Target, a TetR family transcriptional regulator from Actinomycetes: MARELHIAATSVYIHFADRDLATLECFHRDLVRATEQAEAGPAGPAGKLRARVLLLGEWVHRHPGLYKVLHESTLNQRTSMAFKQELAERTTAAVQRCMDAGLAPADDAATVSLDLRAAVHGAVSMRVNQPDLPWTPLEEQVDRFLVKLVGIPPEAL

Starting design, a 65-residue minibinder: SEEIIESIELKNKEGDILRLERIKDDDKIRYLLYINLADQGGDEEVIPLTKDDFEILLPIFRKQQ

Co-folded model of the target and the binder:
């Protein structure tokens, strides 16, 4: 016999809010873990920034519905998704390391990171929602973003 | 014609609703997540899911039932 839970209706509804979001964050956490492994690798700062962006694209390809829930849905109005803040901070740090290494012009890394993240999320969102557009390979599009928005020379990619 | 094969609804104390559905639409199966926030005047957001994303969400919804 399955254990019967006699939880009041209010208790069940409270668990929904906390539990559903925590579980969705756990699935996105695999992306965070993959980017951390790339950060530990031998690539230079530009390669690490590039890898971070491409891993997001790969994850979105595998989980387009979860991407919509986590990044585009109205559910975002109900909760701070702390993992998104962490990913944003890590991308800003990766941009800063490119600047510190002389691979990008000195600038406000937070502003450049936000521009890059906006462009990348626009690209992956449109690829999911409008797959029939004449997309170039994601790697080529990301390289254009890194050159044009961050200022990384093409030979460094 | 649409036939609902499975429908699981979760509601929090604010009255927000998440509903996860597997639907037979003619000869194909569709997977949908509905989001209805209590303060949105009845507007419902519908997110189509892949089978893989549905299978990730399904046990979460079942565990709350």
């Amino acid at each position: 016999m399955a254990r019967e839970l006699h939880i009041a209706a209010t208790s069940v509804y409270i668990h929904f809010a906390d539990r559903d979001l925590a579980t969705l964050e756990c699935f996105h956490r695999d992306l965070v873990r993959a980017t951390e492994q790339a950060e530990a690798g031998p690539a230079g700062p530009a390669g690490k920034l590039r890898a971070r962006v491409l891993l997001l694209g790969e994850w979105v390809h595998r989980h387009p519905g979860l991407y919509k829930v986590l990044h585009e849905s109205t559910l975002n109005q109900r909760t701070s998704m702390a993992f998104k803040q962490e990913l944003a901070e890590r991308t800003t740090a990766a941009v800063q390391r490119c600047m510190d290494a002389g691979l990008a012009p000195a600038d406000d890394a937070a502003t450049v990171s936000l521009d890059l993240r906006a462009a990348v999320h626009g690209a992956v969102s449109m690829r999911v929602n409008q797959p029939d557009l004449p997309w170039t390979p994601l790697e080529e599009q990301v390289d254009r973003f890194l050159v044009k928005l961050v200022g990384i020379p093409p030979e460094a990619l | 014609s649409e036939e609902i094969i499975e429908s699981i609804e979760l509601k929090n104390k604010e009255g927000d609703i998440l509903r996860l559905e597997r639907i037979k639409d003619d000869d194909k199966i569709r997977y949908l997540l509905y989001i209805n926030l209590a303060d949105q005047g009845g507007d419902e957001e519908v997110i189509p899911l892949t089978k893989d994303d549905f299978e990730i969400l399904l046990p979460i919804f079942r565990k709350q039932q």

The binder's first two strands meet target Y13, F16 and L75. Its third and fourth strands and nearby loops cover target K68 to R78, while its helix lies against target F27 and H63 to L66. All structures and binding effects here are predicted, not measured. Each step edits the template, the best binder so far.

With S7R/L10A/Q64M installed, the binder is predicted to be superior. In its first strand, R7 gains backbone hydrogen bonds to target T10 and V12, and A10 touches target I14 as well as F16. On its helix, M64 rests against target F16 and D20, where glutamine only grazed the surface. Strand pairing and nonpolar packing may both help, though no edit is isolated. This becomes the template.

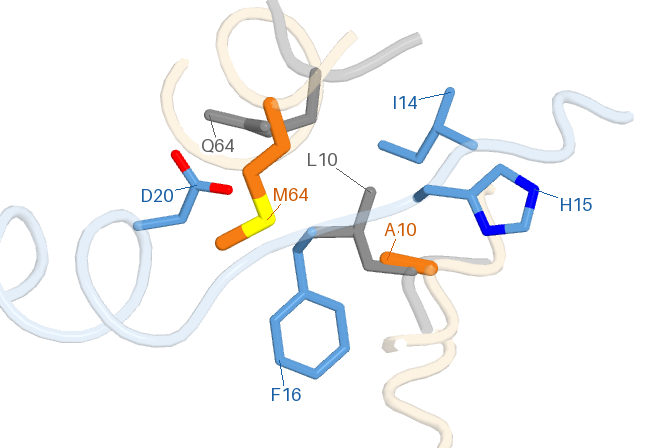
Q64M and L10A near target I14, F16 and D20, with old side chains gray, new ones orange and target residues blue. Here and below, any dashes link polar atoms that lie close in one sampled model; some don't hold up in repeat predictions, and the text doesn't count them.

Predicted engagement by the K11Y/N12V/E45L variant wanes sharply. No reliable pose emerges. In the template, binder K11 pairs its backbone with target I14 and F16, N12 touches target F16, and E45, on the fourth strand, hydrogen-bonds to target T74. Leucine cannot make those side-chain bonds, which is one possible cause.

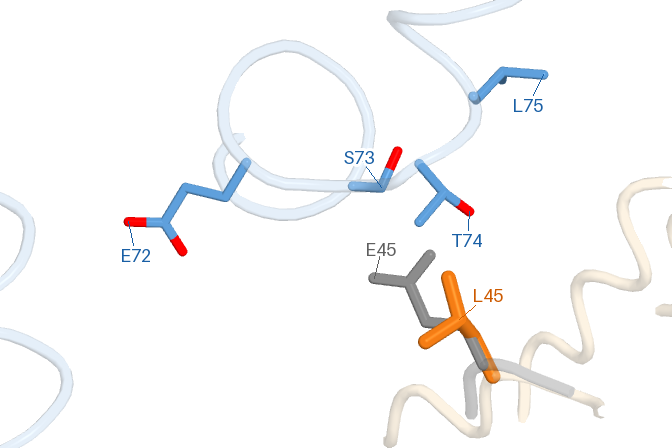
E45L beside target S73, T74 and L75.

For L18R/I35K/I56V, the model expects binding to fall steeply. It cannot place the variant with confidence. Binder L18, on the second strand, had packed against target F16, and I35, on the third, had brushed target S73 to L75. Charges probably suit these largely nonpolar surroundings poorly, while valine shortens the helix residue that met target F27 and L66.

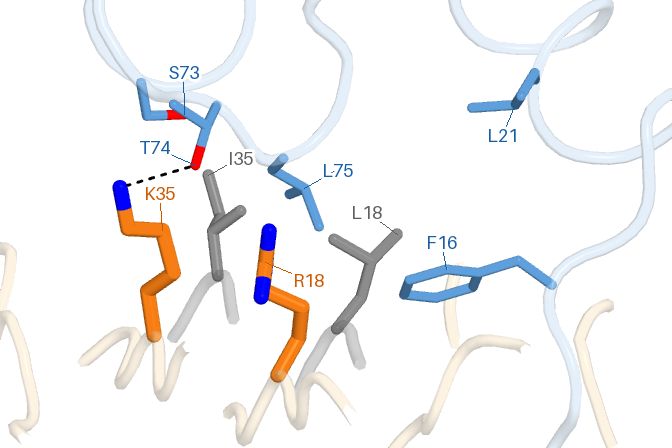
L18R and I35K near target F16, T74 and L75.

With E45S installed, the binder is predicted to be far inferior. This edit alone leaves the pose uncertain. Binder E45 lies against target S73 and T74, bonding to both the backbone and side chain of T74. Serine is polar but short and uncharged, so the site seems to need glutamate's reach and carboxylate, neither of which leucine offered either.

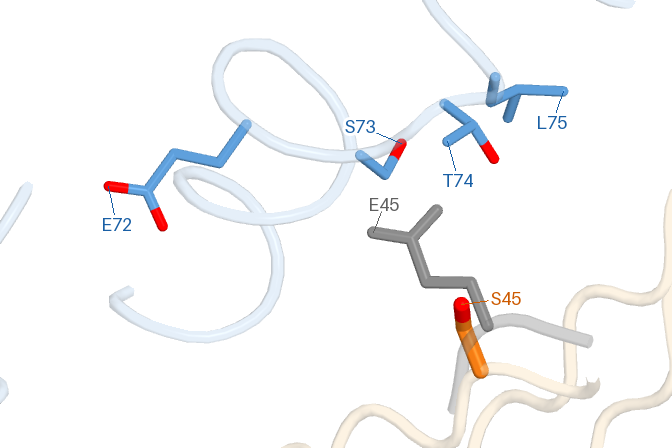
E45S beside target S73 and T74.

Modelled engagement by N12F/D39Y/Q65I drops heavily. No convincing complex forms. Tyrosine removes the charge behind binder D39's loop salt bridge to target R78, phenylalanine adds bulk beside target F16, and isoleucine replaces the terminal glutamine that touched target I14. Any of these could contribute.

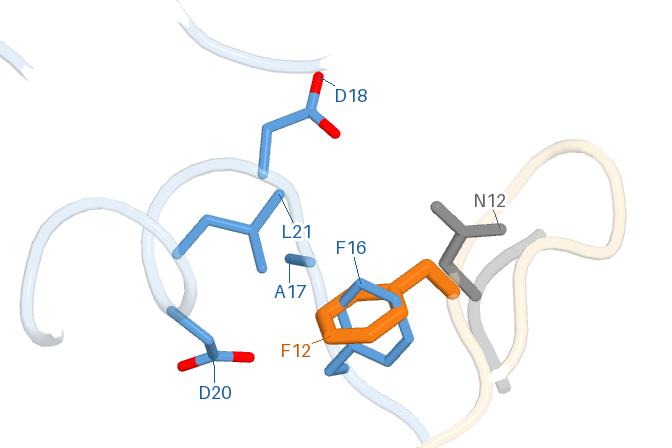
N12F near target F16 and D18.

For D53F, the model expects a large fall in binding. The variant has no dependable pose. Binder D53, on the helix, hydrogen-bonds to target H63 and the backbone of G65 and L66. Aspartate is well suited to capping exposed amides at the start of a target helix, whereas phenylalanine accepts no such bonds and probably crowds the spot.

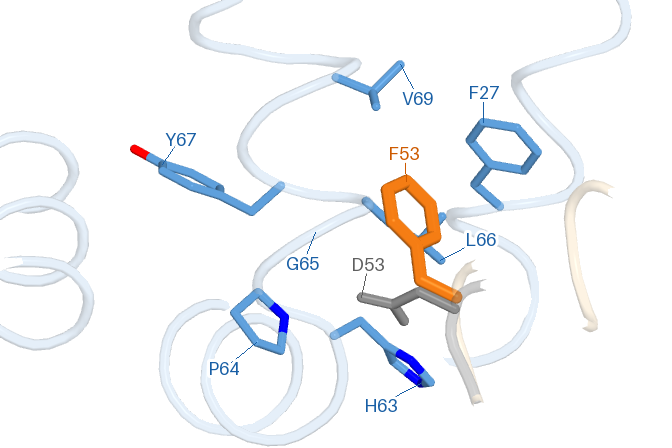
D53F against target H63, G65 and L66.

With I5V installed, the binder is predicted to be equivalent. The first-strand backbone bond to target T10 fades to a glancing contact, suggesting that this bond matters little. The template keeps I5.

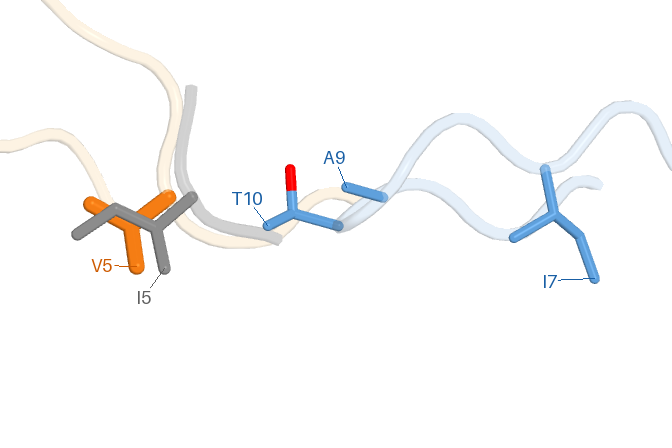
I5V near target A9 and T10.

Engagement by N12M/L33A/L37Y is predicted to weaken greatly. Binder M12 adds contact with target L75, and Y37, in a loop, bonds to the backbone of target T74 but leaves Q77. On the third strand, A33 no longer reaches target V69. The pose shifts, and binder R7 and E9 lose backbone bonds to target V12 and I14, losses that apparently outweigh the gains.

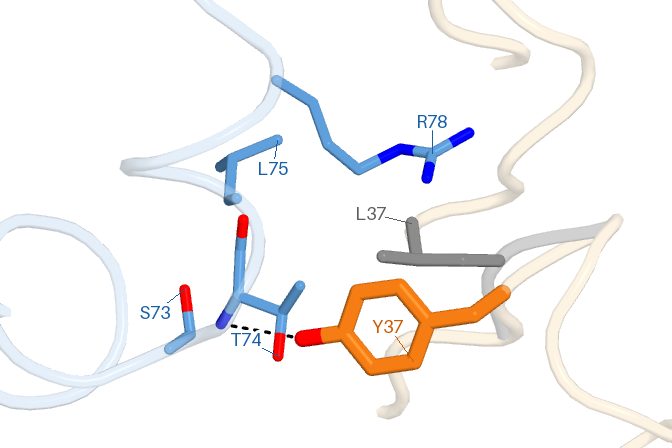
L37Y near target T74, L75 and R78.

For I60F, the model expects binding to rise. Isoleucine at this helix position touched target F27, and phenylalanine also reaches L24. The larger ring probably covers this hydrophobic patch more fully. I60F joins the template.

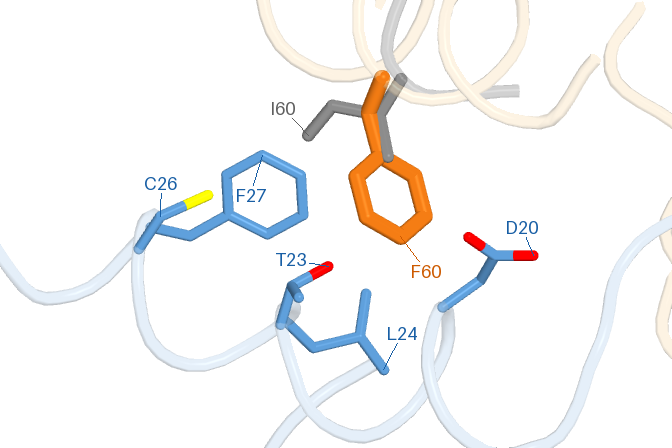
I60F against target L24 and F27.

With E14K installed, predicted binding is about the same. This binder loop position trades a like-charge approach to target D18 for a salt bridge, but its new positive charge sits near target R78. The effects may cancel, and the template stays unchanged.

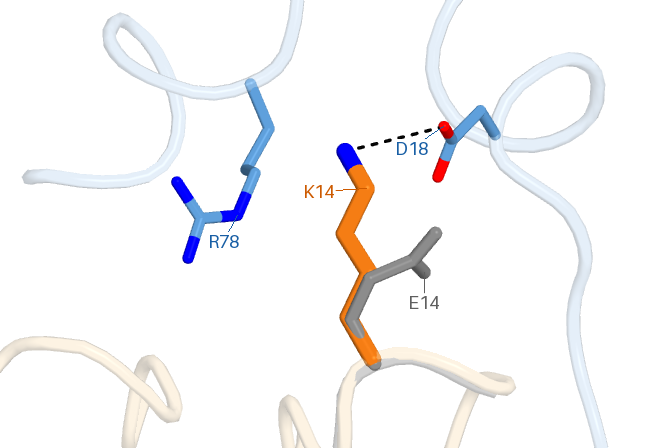
E14K near target D18 and R78.

Predicted engagement by D39E wanes. The loop's salt bridge to target R78 gives way to a faint contact. Binder D16 also stops packing against that arginine and sits close to the like-charged target D18. Since the edit preserves charge, aspartate's shorter geometry seems to matter.

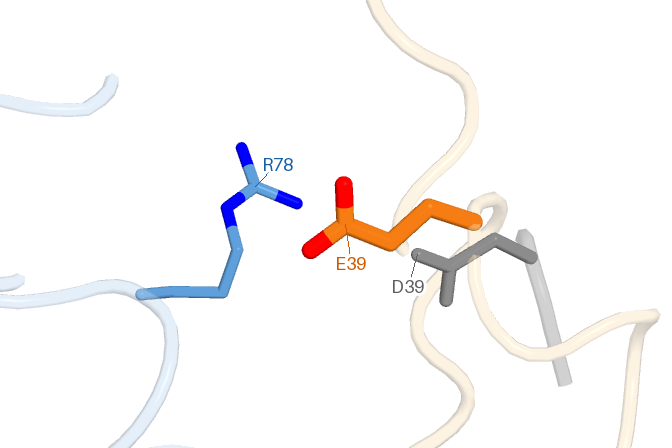
D39E beside target R78.

For E9M/D53N/F60H, the model expects binding to fall a long way. No trustworthy pose is found. Methionine replaces a strand residue lying on target Y13, asparagine removes the charge facing target H63 to L66, and histidine puts a polar ring by target L24 and F27. The last two disturb positions already shown to be sensitive, but their shares are unknown.

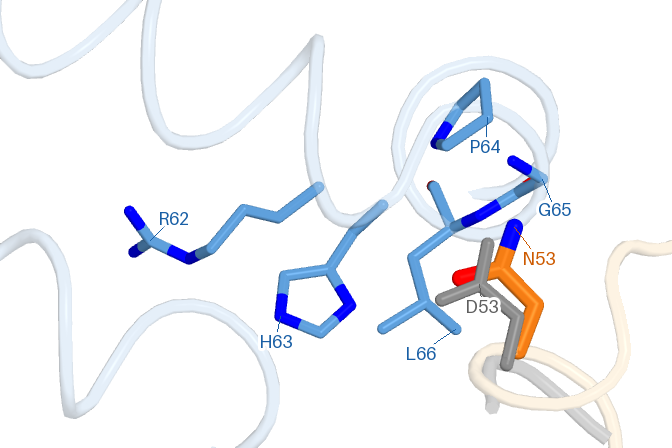
D53N beside target H63, G65 and L66.

With E2S/I4E/N12K installed, the binder is predicted to be much poorer. At the start of its first strand, S2 gives up a salt bridge to target R3, and E4 loses isoleucine's light contacts with target H6, A8 and A9. Binder K12 still touches target F16 and forms a salt bridge with D18, but approaches R78. Binder M64 also leaves target D20. The new bridge apparently cannot offset the other changes.

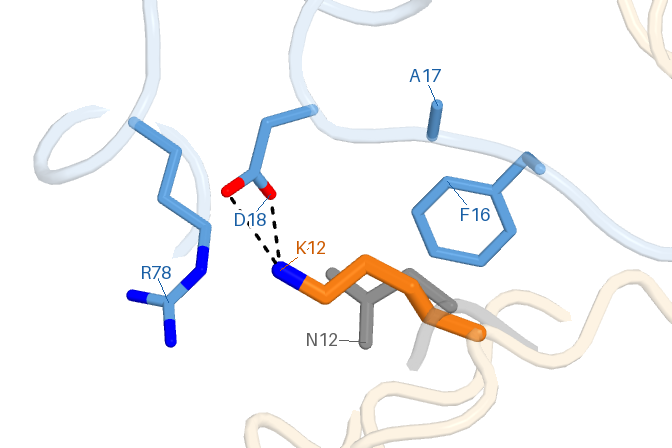
N12K near target F16, D18 and R78.

Modelled engagement by E9I/E14K/P59K intensifies. Binder I9 keeps glutamate's backbone bonds to target V12 and I14 and its contact with Y13. K14 again bridges to target D18 while lying near R78. Binder N12 gains a hydrogen bond to target D18 and F61 meets target I14, though R7 loses its bond to target T10. Position 59 makes no lasting target contact before or after, but replacing proline may steady the binder's helix. All three edits enter the template.

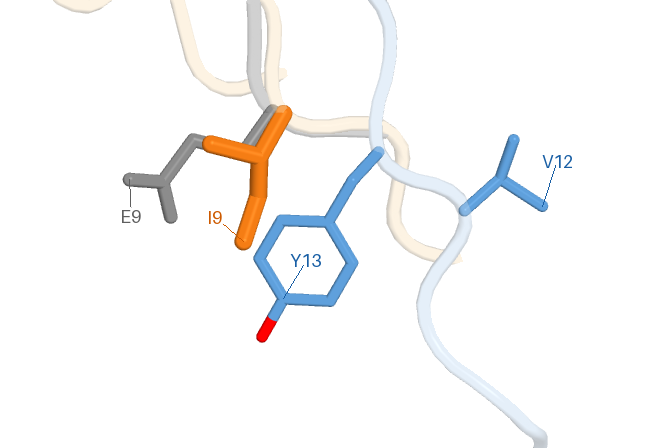
E9I beside target V12 and Y13.

For L18V/I47W/L57M, the model expects binding to fall markedly. Binder V18 keeps target L75 but loses F16. On the fourth strand, W47 leaves target V69 for E72 and S73 while keeping K68, and on the helix M57 adds target V69 to F27 and L66. Binder K14 loses its salt bridge, A10 leaves target I14, and E2 loses a backbone bond to target E4. Ill-matched side-chain sizes may be unsettling the interface.

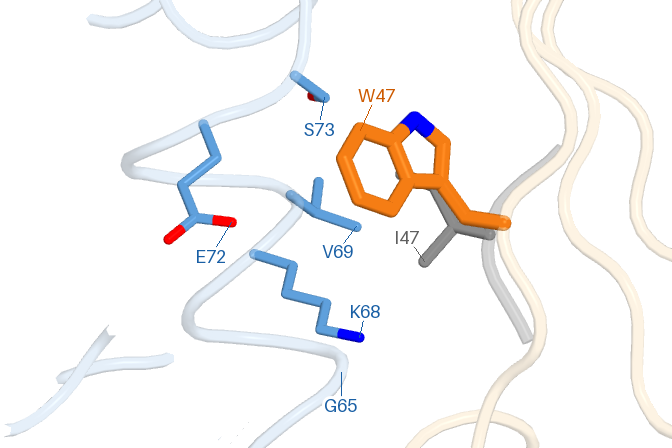
I47W near target K68, V69, E72 and S73.

With I9E installed, the binder is predicted to be equivalent. Pairing with target V12 and I14 and contact with Y13 persist, and binder R7 regains its bond to target T10. This position seems to work mainly through its backbone. The earlier gain therefore probably comes from P59K, alone or together with E14K. The template keeps I9.

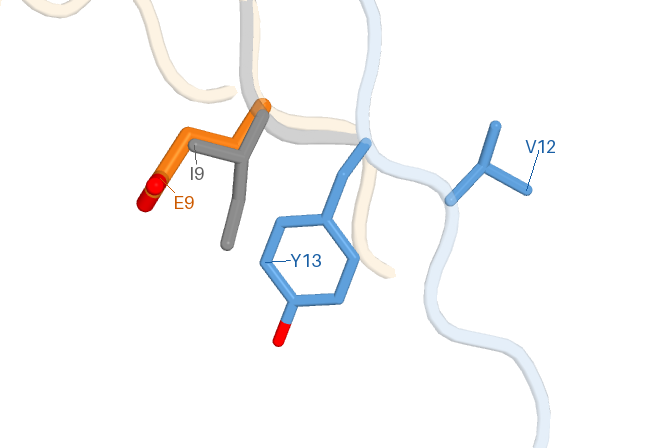
I9E beside target V12 and Y13.

The best design carries S7R/E9I/L10A/E14K/P59K/I60F/Q64M and is predicted to bind far better than the start, with a confidently modelled interface: SEEIIERIIAKNKKGDILRLERIKDDDKIRYLLYINLADQGGDEEVIPLTKDDFEILLKFFRKMQ

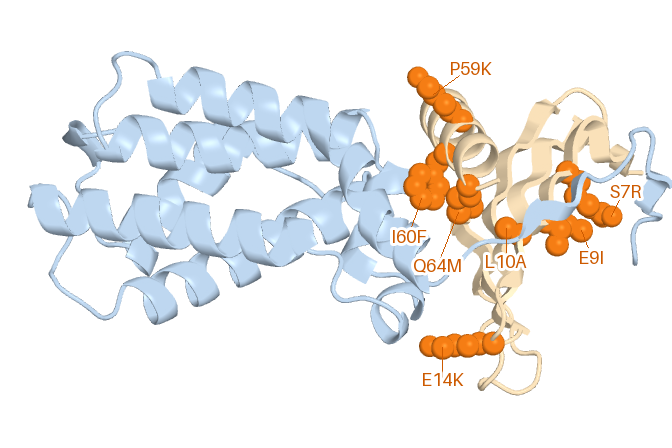
The whole final complex, with the target pale blue, the binder pale orange and side chains that differ from the start as orange spheres.

The predictions favor a binder whose first strand pairs with the target's backbone from E4 to F16, with either glutamate or isoleucine acceptable at binder position 9. They favor three acidic anchors on the binder: E45 at target T74, D53 at target H63, G65 and L66, and D39 at target R78. Phenylalanine at binder position 60 suits the patch around target L24 and F27. With less certainty, since they changed only in groups, the predictions favor binder A10, L18 and M64 around target F16, N12 by target F16 and D18, aliphatic residues at 47, 56 and 57 along the target's F27 and L66 to V69 surface, and lysine over proline at 59.

They argue against shortening E45, lengthening D39, or replacing the acidic anchors with hydrophobic residues. Charged residues at nonpolar contacts also look risky, and a lysine bridging to target D18 shows no predicted benefit on its own, perhaps because target R78 is so close.